The target is the M23 family metallopeptidase of Brucepastera parasyntrophica.

Target sequence: MALFILLPDEMVADIVSYEKNKFSVYMPRNTSVYPLYKGMVASVQYDDIDGVFISIQTRDITIWYTNLTRALIQSSRKTVINTDELIAYSGMTGAIREPQLGIRIESAEDSDRDYTIYLITGKSLK

Starting binder sequence: MRNLRKLRERARYYADVLRENARKMRRRARRFRNPDSRLRIRLEGVDIIFRRGRIFLRVGDEEYEVLLP

Structure prediction before any mutation:
């Protein structure tokens, strides 16, 4: 659902995944990022691989938004983040060579489930 | 040969998910109506392509339109 909100109309765009639950949305730097599902912030950090990143925990999964120029929420946030809230601007930080939003999904319950197609189509998680 | 069969099965699975969400997918396909635009989603050897207001699945050199209900 939210992925298509991130893409401008009338563009050539690519989303690429080589493995389950991890994909890149190729987009210009500083594109507005909204959460794919509502949830609670779990972390807002930086490292050399993921660059600036945010993780948001839902009931069953945690979604990582990576390679950001800037996060707009703080790790101290204690209220639910809804899908209409701007949480970051995409970027080119970390160990990547092209502007992109990195998405990674982790599940404590079912690591074998492929969430990628559901996040892309906007199908509801159960 | 076996690889292509697996890719076709994966494509059918993706088509089923797209059809389950037909209203959303129809709206999203309309965002790429302009001939100069398209969205390609490459998932482990299967491409989902939104262009000219339509949705296609590509496996190797084969391309199939996803007809939404």
């Amino acid at each position: 659902m939210a992925l298509f909100i991130l893409l401008p109309d009338e563009m050539v765009a690519d989303i690429v995944s080589y493995e389950k639950n991890k994909f890149s949305v190729y987009m210009p730097r500083n594109t507005s990022v909204y959460p794919l599902y509502k949830g609670m912030v779990a972390s807002v950090q930086y490292d050399d691989i993921d660059g600036v990143f945010i993780s948001i925990q839902t009931r069953d999964i945690t979604i990582w938004y990576t390679n950001l120029t800037r996060a707009l929420i703080q790790s101290s946030r204690k209220t639910v983040i809804n899908t209409d809230e701007l949480i970051a601007y995409s970027g080119m930080t970390g160990a990547i060579r092209e502007p992109q939003l990195g998405i990674r999904i982790e599940s404590a319950e079912d690591s074998d489930r492929d969430y990628t197609i559901y996040l892309i189509t906007g199908k509801s998680l159960k | 040969m076996r690889n292509l069969r697996k890719l076709r099965e994966r494509a059918r699975y993706y088509a089923d998910v797209l059809r389950e969400n037909a209203r959303k997918m129809r709206r999203r396909a309309r965002r790429f109506r302009n001939p100069d635009s398209r969205l390609r989603i490459r998932l482990e050897g299967v491409d989902i392509i939104f262009r000219r207001g339509r949705i296609f699945l590509r496996v190797g050199d084969e391309e199939y339109e996803v007809l939404l209900p």

Every structure and effect described here comes from computational prediction, and none has been confirmed by experiment.

## Mutant 1: position 38

The binder receives phenylalanine in place of Arg38, a strand residue that pairs its backbone with target Met11 and Ala13, touches Val12, hydrogen-bonds to the Ala13 backbone and forms a salt bridge with Asp14. Predicted binding is weaker, and the starting design is retained. The mutant cannot be placed reliably on the target, so loss of arginine's polar contacts is only a plausible cause.

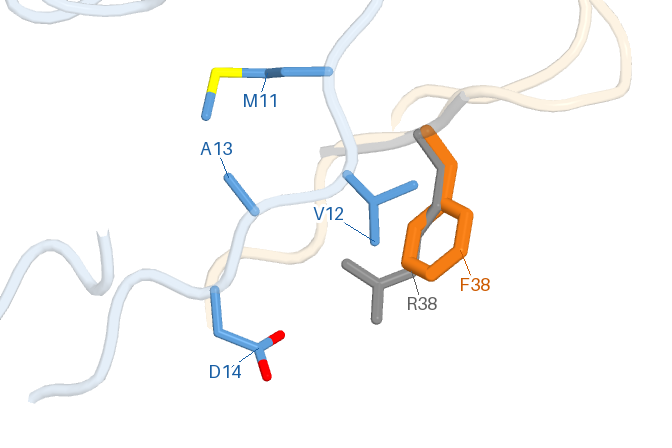
Phenylalanine (orange) in place of binder Arg38 (gray), with target Met11, Val12, Ala13 and Asp14 (blue). Throughout, dashed lines are the polar contacts of just the one model drawn; the text follows the consensus of the predictions, so the two can differ.

## Mutant 2: positions 14 and 34

This mutant has aspartate in place of Tyr14, a helix residue resting on target Ile117, and arginine in place of Asn34, a loop residue grazing target Glu10. Computed binding goes down sharply, and both mutations are dropped. The modelled arrangement is uncertain. A carboxylate probably suits isoleucine less well than an aromatic ring does, but the two effects cannot be separated.

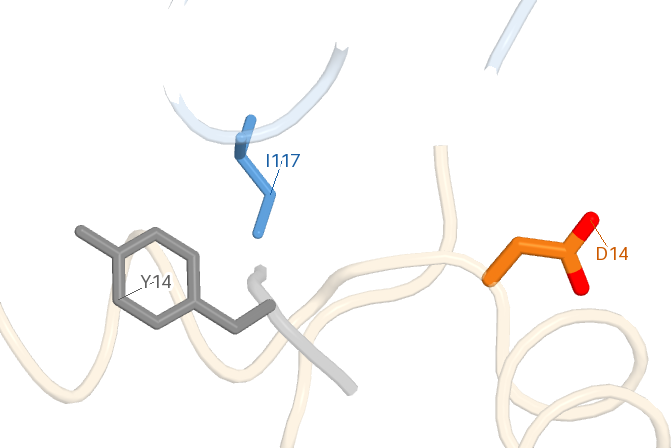
Aspartate in place of binder Tyr14, superimposed on the earlier design's pose, with target Ile117.

## Mutant 3: position 48

The binder's second strand takes lysine in place of Ile48, which has only marginal contact with target Ile117. The predicted effect is strongly negative, so isoleucine stays. No dependable binding geometry emerges. So small a contact hardly explains the loss, and the charge may instead disturb the binder's own hydrophobic packing.

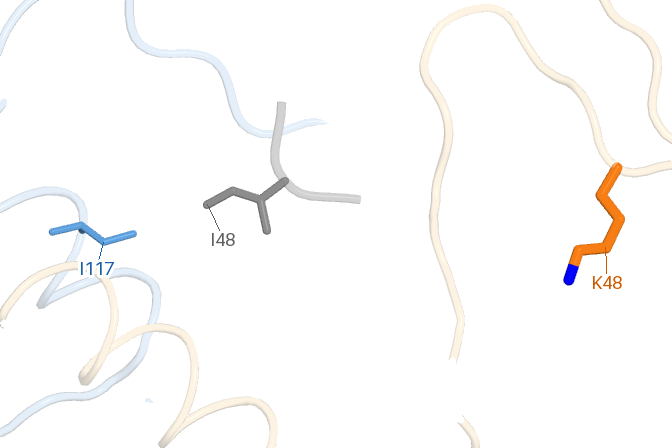
Lysine in place of binder Ile48, superimposed on the earlier design's pose, with target Ile117.

## Mutant 4: positions 40 and 42

The first strand carries isoleucine in place of Arg40 and lysine in place of Arg42. The arginines pair through their backbones with target Ala13, Ile15 and Ser17, and Arg40 also forms a salt bridge with target Asp14. Predicted binding is essentially unchanged, and neither mutation is kept. Backbone pairing survives, the salt bridge disappears and Lys42 touches target Val16, while binder Glu44 is no longer close to target Asp114. Either the backbone matters most here, or the gains and losses cancel.

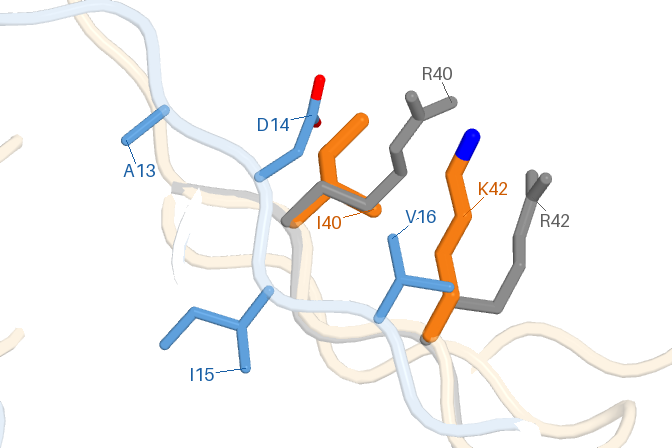
Isoleucine in place of binder Arg40 and lysine in place of Arg42, with target Ala13 through Val16.

## Mutant 5: positions 20 and 38

Tryptophan in place of Glu20 is combined with valine in place of Arg38. The original residues form salt bridges with target Lys123 and Asp14, respectively, and Arg38 also pairs with the target strand. The combination is predicted to diminish binding greatly and is discarded. Its placement on the target is unresolved. Neither new side chain can form a salt bridge, which may explain the loss, although each one's share is unknown.

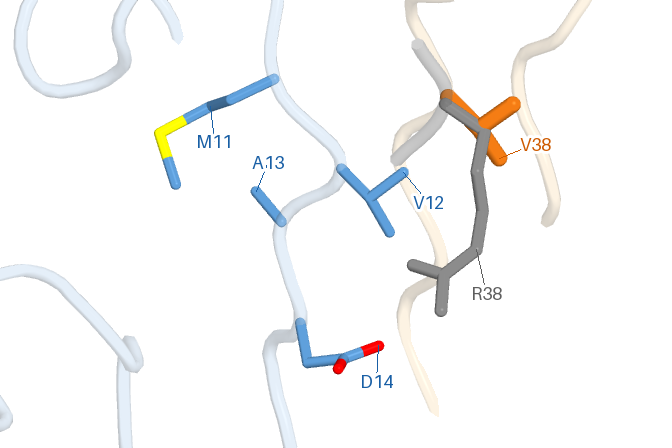
Valine in place of binder Arg38, with target Met11 through Asp14.

## Mutant 6: position 28

The second helix receives tyrosine in place of Arg28, which lies against target Met1 and Phe4 and hydrogen-bonds to the backbone of target Thr121. Predicted binding is much stronger, making this the best design so far. Tyr28 contacts target Ala2 and Phe4, and binder Met25 and Ile41 now reach Phe4 too. An aromatic ring probably fits this nonpolar patch well enough to outweigh the lost hydrogen bond.

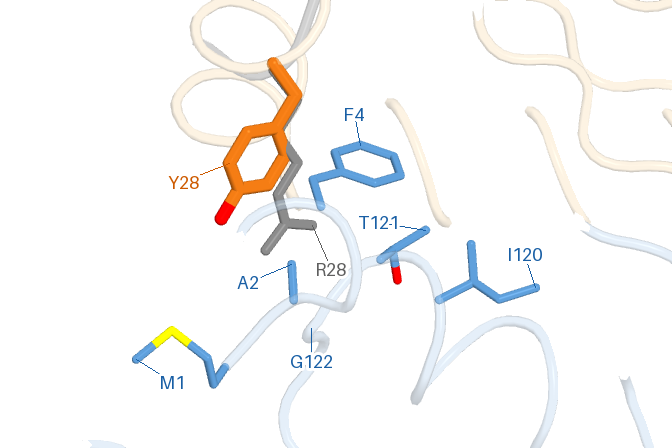
Tyrosine in place of binder Arg28, with target Met1, Ala2, Phe4 and Ile120 through Gly122.

## Mutant 7: positions 13 and 38

The Tyr28 design takes phenylalanine in place of Tyr13 and tyrosine in place of Arg38. Tyr13 touches target Ile117 and hydrogen-bonds to target Tyr118, while Arg38 engages target Met11, Ala13 and Asp14. Computed binding goes down, and the pair is not kept. Phe13 still touches Ile117 but lacks the hydrogen bond. Tyr38 preserves backbone pairing and contacts target Val12, without the salt bridge or the extra bond to Ala13. Polar losses at either site could be responsible.

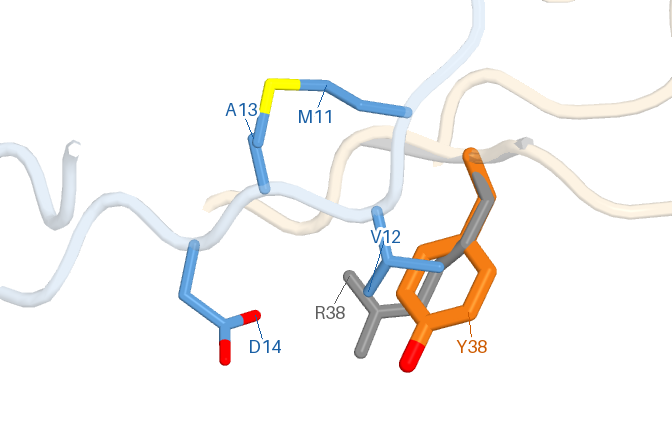
Tyrosine in place of binder Arg38, with target Met11 through Asp14.

## Mutant 8: positions 39 and 44

Phenylalanine in place of Leu39 accompanies aspartate in place of Glu44. Leu39 sits among target Phe4, Leu7, Ala13 and Ile15. Glu44 pairs with the backbone of target Ser17, touches Tyr18 and Glu19, and lies near the like-charged Asp114. The mutations are predicted to destabilize the complex severely and are dropped. No reliable arrangement is found. Phenylalanine may crowd the leucine site, and aspartate retains the negative charge, but neither is tested alone.

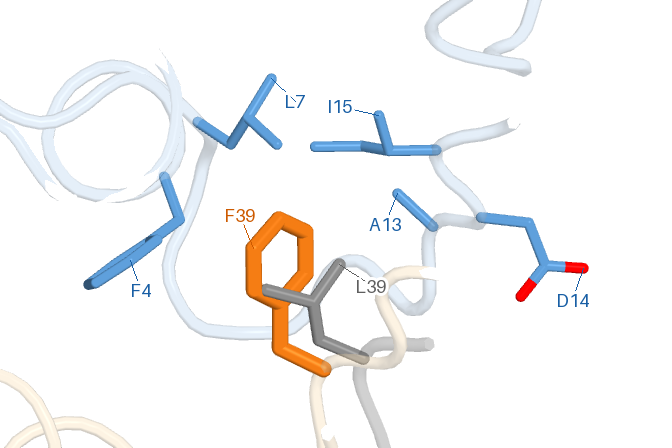
Phenylalanine in place of binder Leu39, with target Phe4, Leu7 and Ala13 through Ile15.

## Mutant 9: positions 36 and 44

This mutant has glycine in place of Asp36, which grazes target Val12, and glutamine in place of Glu44, which lies along target Ser17 to Glu19 and near Asp114. The predicted effect is positive, and both mutations join Tyr28 in the best design so far. Gln44 keeps the earlier contacts and hydrogen-bonds to Asp114, while Gly36 remains peripheral. Binder Asn34 gains a hydrogen bond to target Glu10, and binder Met25 and Ile41 lose contact with target Phe4. Relief of charge repulsion is a likely reason, though either mutation could contribute.

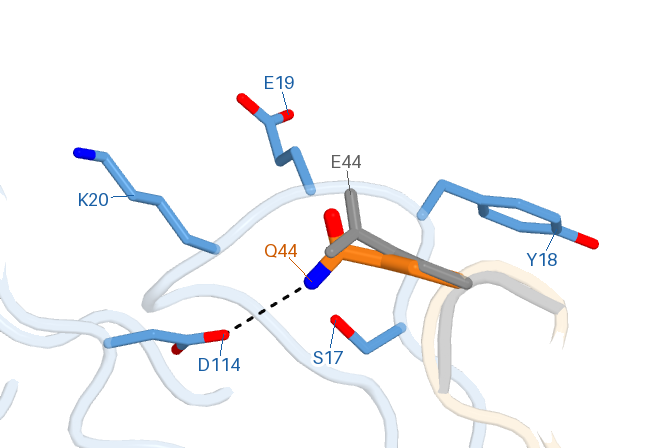
Glutamine in place of binder Glu44, with target Ser17 through Lys20 and Asp114.

## Mutant 10: position 38

The updated binder receives phenylalanine in place of Arg38, which still bonds to target Met11, Ala13 and Asp14. Predicted binding is far weaker, so arginine remains. Phe38 touches target Val12 and pairs with Met11, but the bonds to Ala13 and Asp14 vanish, as does the contact between binder Ser37 and Met11. Arginine's side chain appears to help secure this end of the strand pairing.

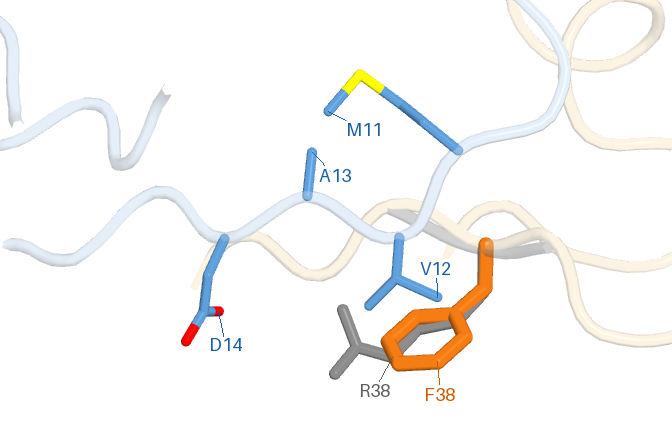
Phenylalanine in place of binder Arg38, with target Met11 through Asp14.

## Mutant 11: position 32

A binder loop takes isoleucine in place of Phe32, which only brushes target Met11. Computed binding goes down steeply, and the mutation is discarded. Ile32 just reaches target Asp9, binder Ser37 loses its contact with Met11, and binder Leu43 gains one with target Thr116. These small shifts do not readily explain the effect, although the ring may support the loop's shape.

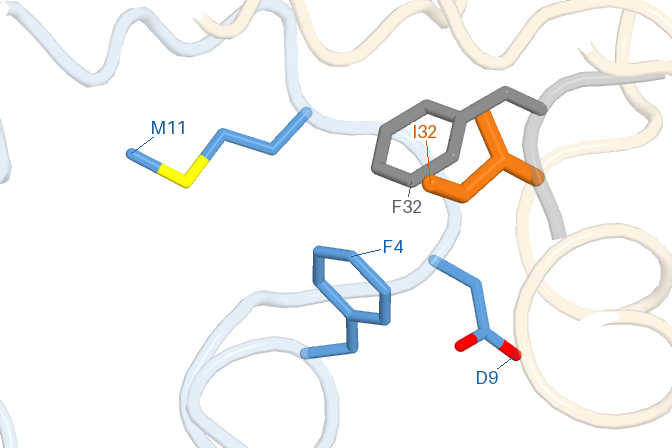
Isoleucine in place of binder Phe32, with target Phe4, Asp9 and Met11.

## Mutant 12: position 25

The second helix carries phenylalanine in place of Met25, which rests against target Thr121. The mutation is predicted to diminish binding and is not kept. Phe25 touches both Thr121 and target Phe4, and binder Lys24 gains a hydrogen bond to the Thr121 backbone. However, binder Val17 loses target Ile117 and Tyr118, and binder Asn21 loses target Lys123. The bulkier ring may gain local contact by displacing the neighboring helix.

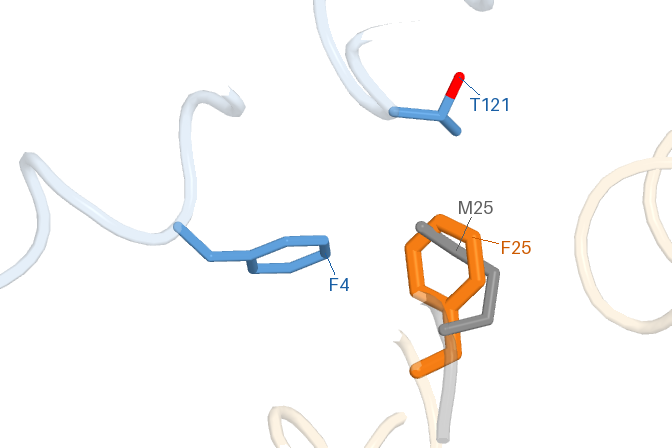
Phenylalanine in place of binder Met25, with target Phe4 and Thr121.

## Mutant 13: position 28

Arginine in place of Tyr28, which now contacts target Phe4, restores the starting residue. The predicted effect is negative, and tyrosine is retained. Arginine also touches Phe4, so the contacts alone do not explain the difference. The result agrees with mutant 6 in suggesting that an aromatic ring is the better partner for this patch.

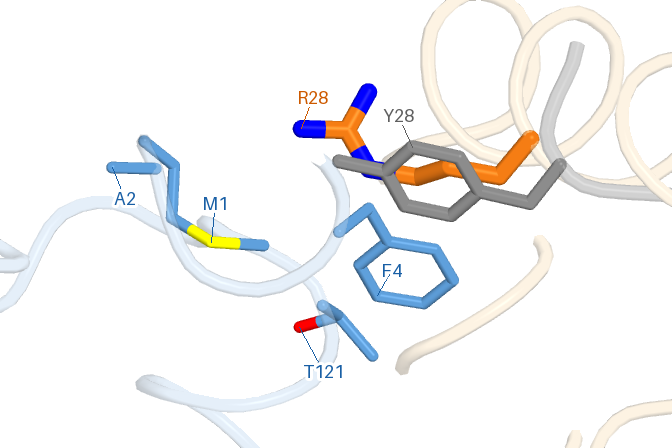
Arginine in place of binder Tyr28, with target Met1, Ala2, Phe4 and Thr121.

## Mutant 14: position 33

The mutation is asparagine in place of Arg33, a loop residue with no persistent target contact. The predicted effect is neutral, and arginine stays. Asn33 likewise has no steady partner. Binder Arg31 gains a hydrogen bond to the backbone of target Pro8, while target Glu10 loses its hydrogen bond with binder Asn34 and its contact with binder Ser37. Position 33 seems to contribute little directly.

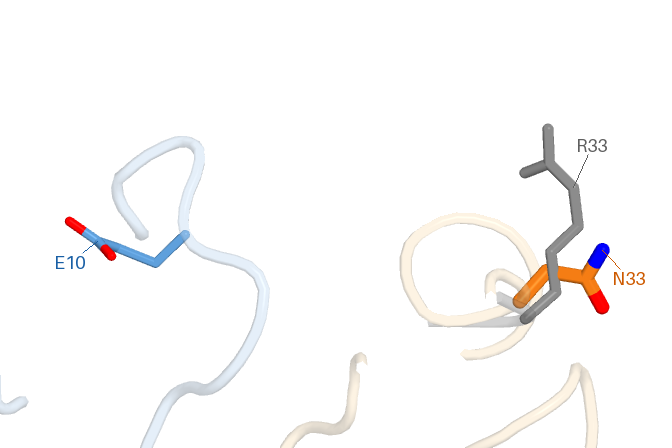
Asparagine in place of binder Arg33, with target Glu10.

## Mutant 15: position 34

The same loop receives aspartate in place of Asn34, which touches and hydrogen-bonds to target Glu10. Computed binding goes up, and this mutant becomes the best design so far. Asp34 makes no lasting target contact. Binder Arg31 shifts its hydrogen bond from the backbone of target Leu7 to that of Pro8, and binder Ser37 leaves Glu10. The loop may settle more favorably, but the contacts offer no clear explanation.

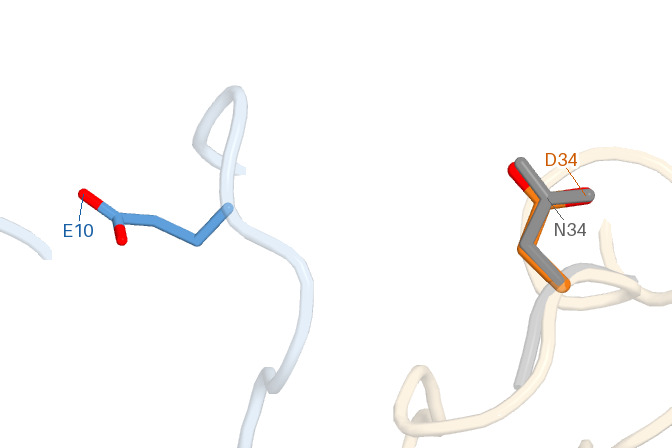
Aspartate in place of binder Asn34, with target Glu10.

## Mutant 16: position 35

The Asp34 design takes valine in place of Pro35, which lightly contacts target Met11. Computed binding holds about level, and the mutation is not carried forward. Valine is just as peripheral, suggesting that proline's rigid ring is not essential here.

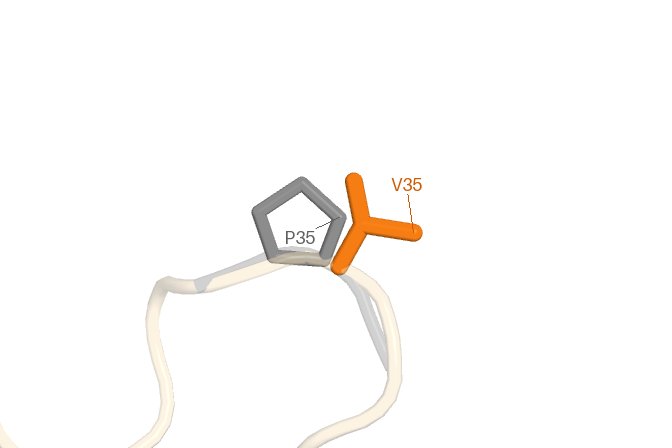
Valine in place of binder Pro35, with no target residue near enough to be drawn.

## Mutant 17: position 37

This mutant has glutamate in place of Ser37, which lies against target Met11 just before the binder's first strand. The change is predicted to destabilize the complex markedly, so serine stays. Glu37 still touches Met11, leaving the loss unexplained by contacts. A longer, negative side chain may be unwelcome beside a target segment containing Asp9 and Glu10.

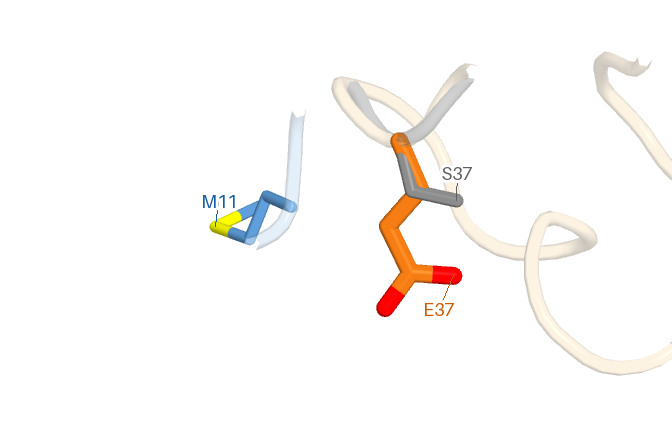
Glutamate in place of binder Ser37, with target Met11.

## Mutant 18: positions 13 and 39

Phenylalanine in place of Tyr13 is combined with valine in place of Leu39. Tyr13 contacts target Ile117 and hydrogen-bonds to target Tyr118, and Leu39 nestles against target Leu7, Ala13 and Ile15. Predicted binding is much weaker, and both mutations are dropped. Phe13 touches Ile117 and Tyr118 without the hydrogen bond, while Val39 scarcely reaches Ala13. Binder Phe32 loses Leu7, and binder Ser37 and Arg38 lose their links to target Met11, although binder Leu43 gains target Thr116. Valine probably underfills the site, but the missing tyrosine hydroxyl may also matter.

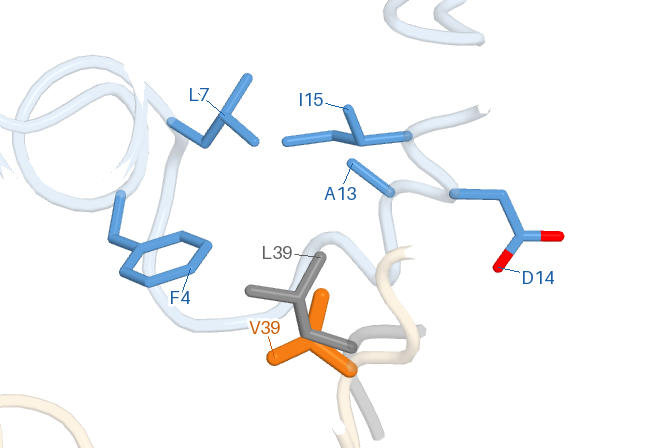
Valine in place of binder Leu39, with target Phe4, Leu7 and Ala13 through Ile15.

## Final design and target preferences

The best design overall is mutant 15, with much stronger predicted binding than the starting design and a confidently modelled interface. It carries tyrosine in place of Arg28, aspartate in place of Asn34, glycine in place of Asp36 and glutamine in place of Glu44.

Final binder sequence: MRNLRKLRERARYYADVLRENARKMRRYARRFRDPGSRLRIRLQGVDIIFRRGRIFLRVGDEEYEVLLP

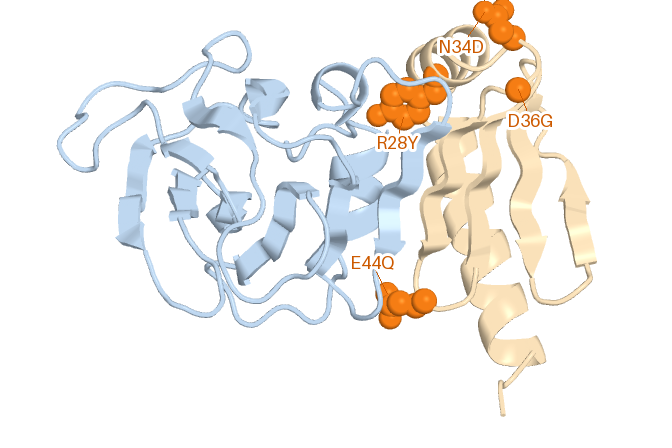
The final complex, with the target pale blue, the binder pale orange and side chains that differ from the start as orange spheres.

The predictions favor a binder whose residues 38 to 44 pair through their backbone with target Met11 to Ser17. Along this edge they prefer arginine at 38 to meet target Asp14, and leucine at 39 to fit among target Leu7, Ala13 and Ile15. Neutral glutamine appears to suit position 44, beside target Asp114. The evidence for positions 39 and 44, as for glycine at 36, comes only from double mutants.

On the binder's helices, the clearest preference is tyrosine at 28 against target Phe4, with methionine favored over phenylalanine at 25. Binder Tyr13, Tyr14 and Val17 cover the target helix around Ile117, and binder Glu20 pairs with target Lys123, though none is tested alone. In the binder's loop, the predictions favor phenylalanine at 32, aspartate at 34 and serine at 37. Positions 33, 35, 40 and 42 tolerate the mutations tried.

The predictions argue against trading Arg38 for an aromatic or nonpolar residue, placing glutamate at 37 or lysine at 48, and probably enlarging or shortening Leu39. They also caution against treating a residue as free to change simply because it makes little contact with the target.